Engineer: Which surface of the target does this binder cover? The target is an azurin from the Bacteroidota/Chlorobiota group, and the binder is an 81-residue minibinder.

Target: MKHIKSRSILGMLALSLLFIVSCGNDKNATTNENIPTVDELESLSKQDTIRVTLNSNDKMQFDKSEITVFEGQTVILTLHHTGTMTLSAMGHNFVLLTKGTAISDFTKQALKAKDNAYIPTDEKNVIAYTGLIGGGESVSVTFKAPEKGIYDFLCSFPGHYSIMKGKFNVN

Starting binder: QELPDFKNKKEIIKFVKKMIKRIKKSGFKDHPLMKSFLKMLLDFLEELKEADEEDLEPFVAMAQIMRKQYRFIKKKLGEDQ

Analyst: Mostly loops: the target's Phe157 to Ile163 and the stretch around Met60, flanked by helical residues such as Ala89 and Leu111. The binder covers them with its second and third helices and the connecting loop. Nothing here is measured: structures and outcomes alike are computed predictions.

Engineer: How does predicted affinity change with E46D and F59I?

Analyst: It falls. In helix 2, Asp46 turns a faint contact with target Lys108 into a salt bridge. In helix 3, however, Phe59 lies against target Leu111 and Pro158, whereas Ile59 only grazes Pro158. Losing the ring may be the cost, but the substitutions come together and the pose shifts.

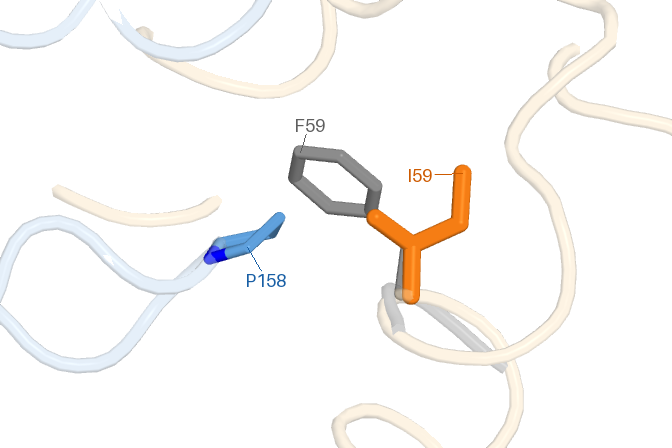
F59I near target Pro158, with the old binder overlaid on the new pose, the old side chain gray, the new orange and the target blue. Each close-up shows one of several predicted models, with close polar atoms joined by dashes; the text follows the consensus of the predictions, so the two can differ.

Engineer: Should I prioritize P58Q?

Analyst: No, predicted binding drops. Pro58, in helix 3, rests on target Phe157 and Pro158. Gln58 meets target Lys112 instead, the binder moves, and its Glu57 loses a hydrogen bond to target Ser88. A longer, polar side chain probably suits that nonpolar spot poorly.

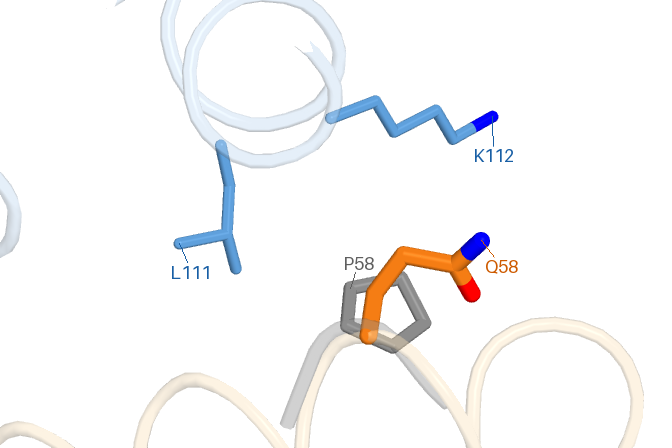
P58Q with target Leu111 and Lys112, the old binder overlaid on the new pose.

Engineer: Would I regret ordering M40T?

Analyst: Not really; predicted binding is about the same. Methionine and threonine both reach target Ile163 from helix 2, despite a shift in pose, so that contact seems not to need a long side chain.

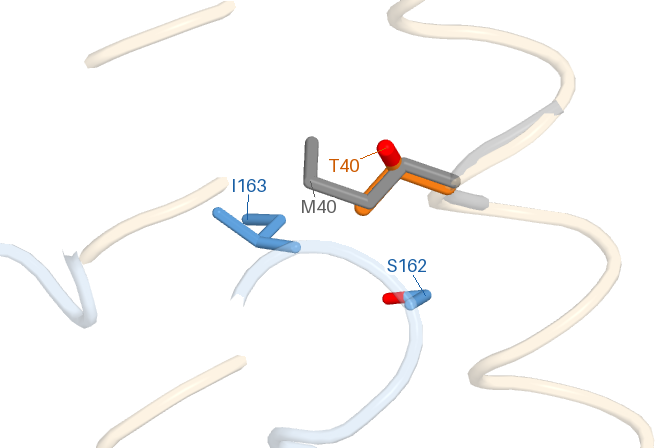
M40T beside target Ser162 and Ile163.

Engineer: Could E54K give a tighter hold?

Analyst: No, the modelled hold stays similar. Glu54, in the binder's loop, only brushes target Lys114, and Lys54 has no lasting contact. The pose moves, but charge here appears unimportant. The starting design remains the parent.

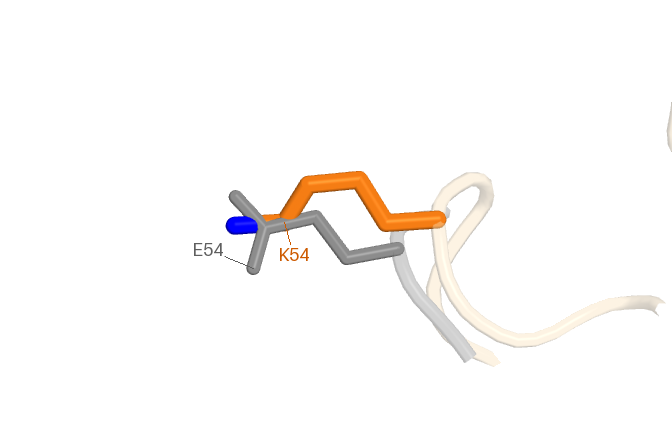
E54K, with no target residue near enough to draw.

Engineer: What does I65V do to predicted affinity?

Analyst: It rises, and this variant becomes the parent. Ile65, in helix 3, skims target Asp58 and Met90; the smaller valine skims those and Lys59. The pose shifts, but such light contacts don't explain the gain.

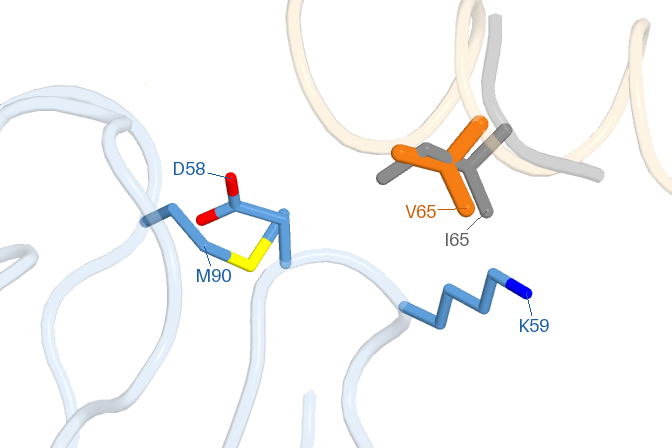
I65V among target Asp58, Lys59 and Met90.

Engineer: Does E50L with Q69R deserve priority?

Analyst: Yes, predicted binding improves, and both carry forward. In helix 2, Glu50 hardly reaches target Leu111, while Leu50 lies against target Lys108. In helix 3, Gln69 grazes target Lys59, while Arg69 rests on target Ile163. Lysine and arginine have hydrocarbon stems that can offer nonpolar contact, so either change could help.

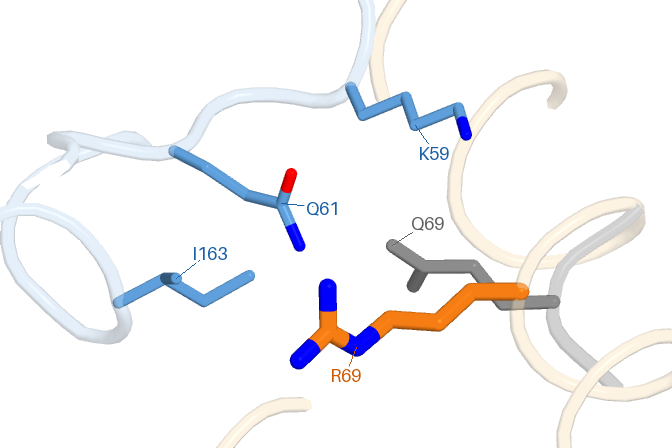
Q69R with target Lys59, Gln61 and Ile163.

Engineer: Is P58A an order I'd regret?

Analyst: Not really; expected binding holds level, and the parent stays. Alanine keeps the contact with target Phe157 but gives up Pro158, while the binder's loop gains hydrogen bonds to target Lys114 and Tyr118. A small nonpolar residue seems sufficient.

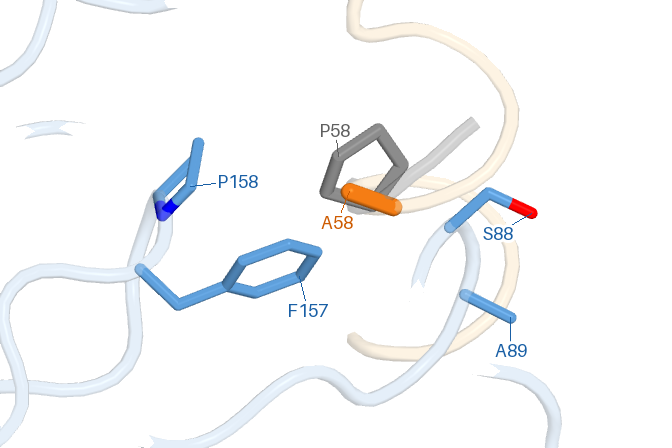
P58A with target Ser88, Ala89, Phe157 and Pro158.

Engineer: Might M62A tighten the hold?

Analyst: Yes, the predicted hold is far tighter, making this the new parent. Met62, in helix 3, touches target Met60 and Gly159; alanine keeps only Met60. Yet the binder's Phe44 and Phe59 now settle on Gly159, and its Val65 on Met60. Glycine has no side chain and allows a close approach, so removing methionine's bulk probably lets the neighbors move in.

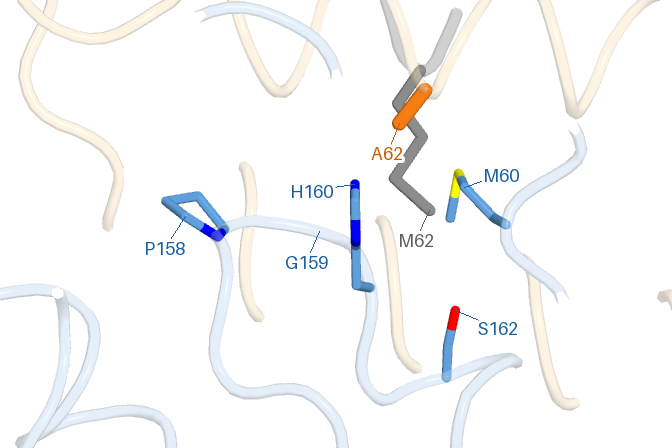
M62A with target Met60, Pro158, Gly159, His160 and Ser162.

Engineer: How does predicted affinity respond to D43L with L50D?

Analyst: It holds steady, so neither is kept. Both sit in helix 2. Leu43 lies against target Tyr161 and Ser162, which aspartate only brushes, while Asp50 reduces leucine's contact with target Lys108 to a graze. The effects may cancel, or both may be small.

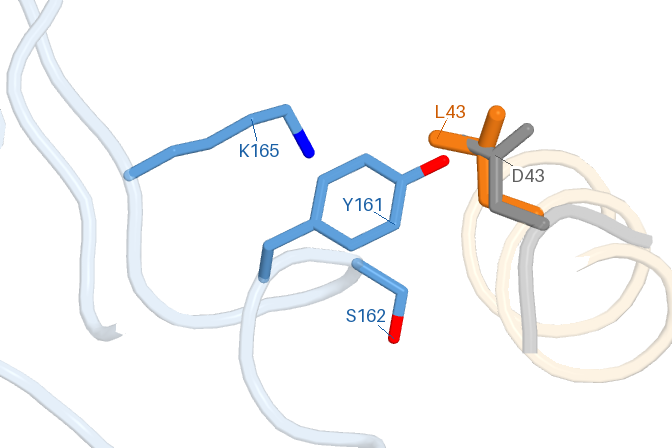
D43L beside target Tyr161, Ser162 and Lys165.

Engineer: Should L50I with P58L be high on my list?

Analyst: No, predicted binding declines. Ile50 adds target Leu111 to the Lys108 contact, and Leu58 retains target Phe157 and Pro158. But the binder loses contacts with target Ile163 and Lys114 and its hydrogen bond to Ser88. As with glutamine, extra bulk at 58 may disturb the seating, though Ile50 could share the blame.

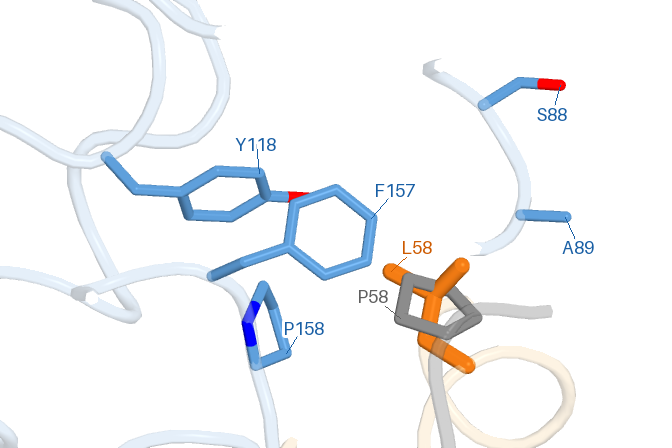
P58L with target Ser88, Ala89, Tyr118, Phe157 and Pro158.

Engineer: Would D55V be a regrettable order?

Analyst: Not really; computed binding is much the same, and the parent stands. Asp55, in the binder's loop, forms a salt bridge with target Lys114. Valine trades that for nonpolar contact with target Lys114, Tyr118 and Pro158, apparently an even exchange.

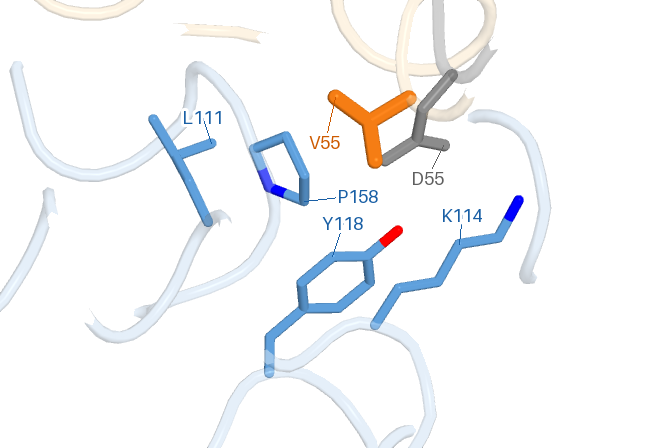
D55V with target Leu111, Lys114, Tyr118 and Pro158.

Engineer: Could E57A with A62W grip more tightly?

Analyst: No, the predicted grip loosens. In helix 3, Ala57 keeps target Ala89 but loses glutamate's hydrogen bond to Ser88. Trp62 keeps target Met60 and adds a hydrogen bond to the Gly159 backbone, yet the binder's Phe59 comes off target Leu111 and Gly159. Crowding at 62 is plausible, as is the lost Ser88 bond.

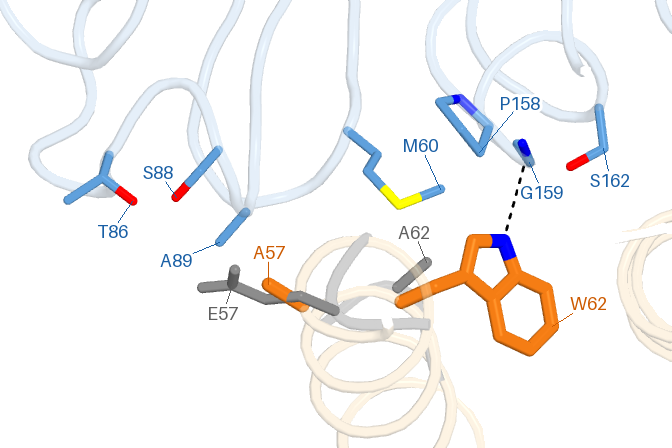
A62W and E57A with target Met60, Ser88, Ala89 and Gly159.

Engineer: Describe the change in predicted affinity from F15Y with D55T.

Analyst: It barely moves, and the parent is unchanged. Position 15, in helix 1, makes no steady target contact with either ring. Thr55 gives up the salt bridge to target Lys114 and rests on Pro158, again suggesting the bridge is replaceable.

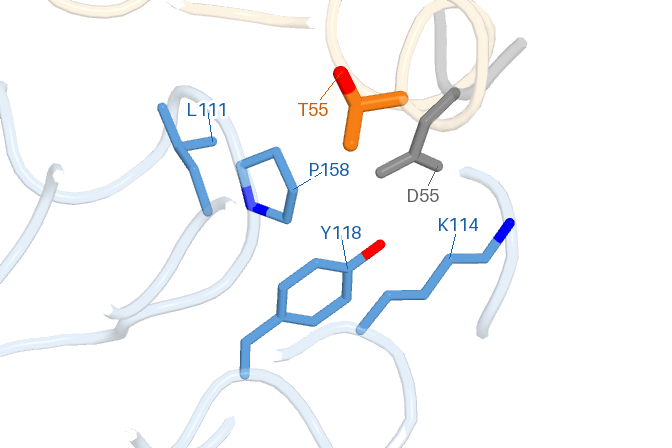
D55T with target Leu111, Lys114, Tyr118 and Pro158.

Engineer: Should I prioritize A51E with F59N?

Analyst: No, predicted binding falls sharply. In the binder's loop, Glu51 meets target Leu111 more fully than alanine does. But where Phe59 spans target Leu111, Pro158 and Gly159, Asn59 scarcely reaches Pro158, and the binder's Pro58 loses that residue. A small amide likely cannot cover this nonpolar patch, although Glu51's share is unknown.

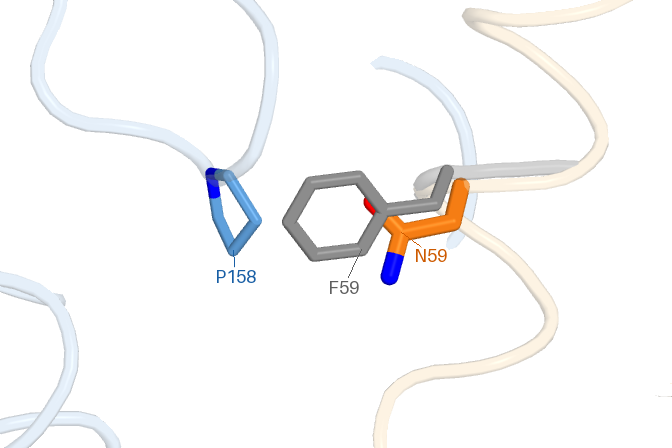
F59N near target Pro158, the old binder overlaid on the new pose.

Engineer: Would I be sorry I ordered F59Q with A62F?

Analyst: Probably; modelled binding worsens. Gln59 keeps just a trace of the contact with target Pro158. Phe62 reaches target Gly159 as well as Met60, while the binder's Phe44 loses Gly159. Both the missing ring at 59 and the bulk at 62 echo earlier losses, and this variant cannot separate them.

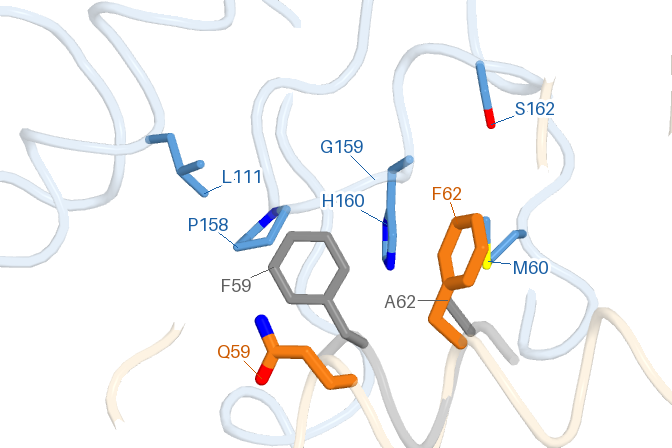
A62F and F59Q with target Met60, Leu111, Pro158 and Gly159.

Engineer: Could D43Q with D55G strengthen the hold?

Analyst: No, the predicted hold is similar, so neither is adopted. Gln43 firms up aspartate's faint contacts, resting on target Tyr161 and hydrogen bonding to Lys165. Gly55 loses target Lys114 and makes no steady contact. Both positions look tolerant, though a gain could mask a loss.

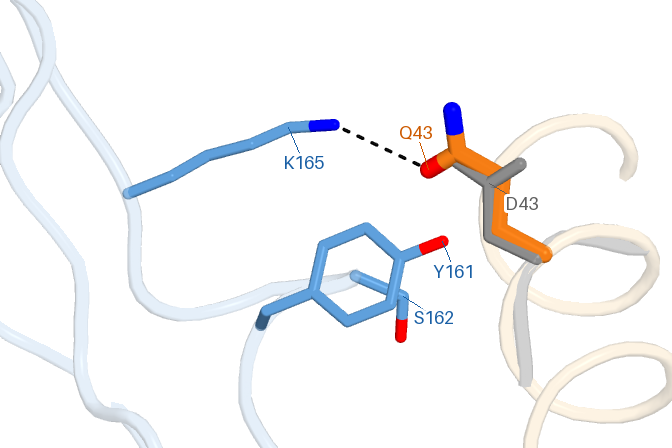
D43Q beside target Tyr161, Ser162 and Lys165.

Engineer: Which design comes out best overall?

Analyst: The one carrying E50L, M62A, I65V and Q69R, with a confidently modelled interface and predicted binding far above the start: QELPDFKNKKEIIKFVKKMIKRIKKSGFKDHPLMKSFLKMLLDFLEELKLADEEDLEPFVAAAQVMRKRYRFIKKKLGEDQ

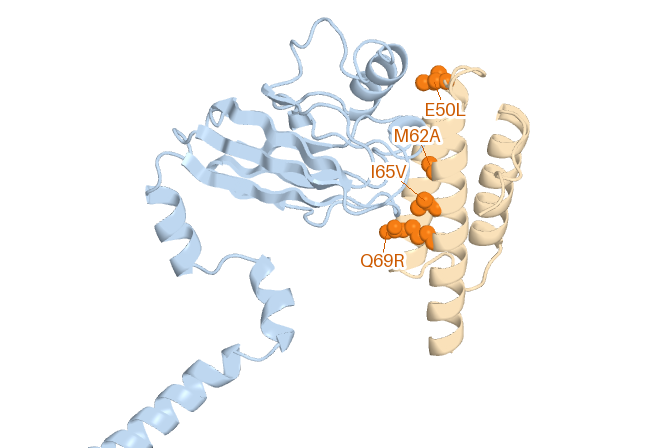
The final complex, with the target pale blue, the binder pale orange and the changed side chains as orange spheres.

Engineer: So what does this target want from a binder?

Analyst: The predictions favor a close nonpolar fit around target Leu111, Pro158, Gly159 and Met60. On the binder, that means alanine at 62, valine at 65, compact proline or alanine at 58, and phenylalanine at 59, whose every replacement fares worse, though always alongside another substitution.

The binder's Phe44 and Glu47 also meet target Gly159, the glutamate through a backbone hydrogen bond, but neither is varied. Its Glu57 bonds to target Ser88, and designs losing that bond fare worse, without proving it the cause. Leu50 and Arg69 are favored only as a pair, and Arg69 is not among the final model's main contacts. Binder positions 40, 43, 54 and 55 look permissive.

The predictions argue against bulk at 58 or 62 and polar residues at 59. An added salt bridge or hydrogen bond does not appear to make up for a poorer central fit.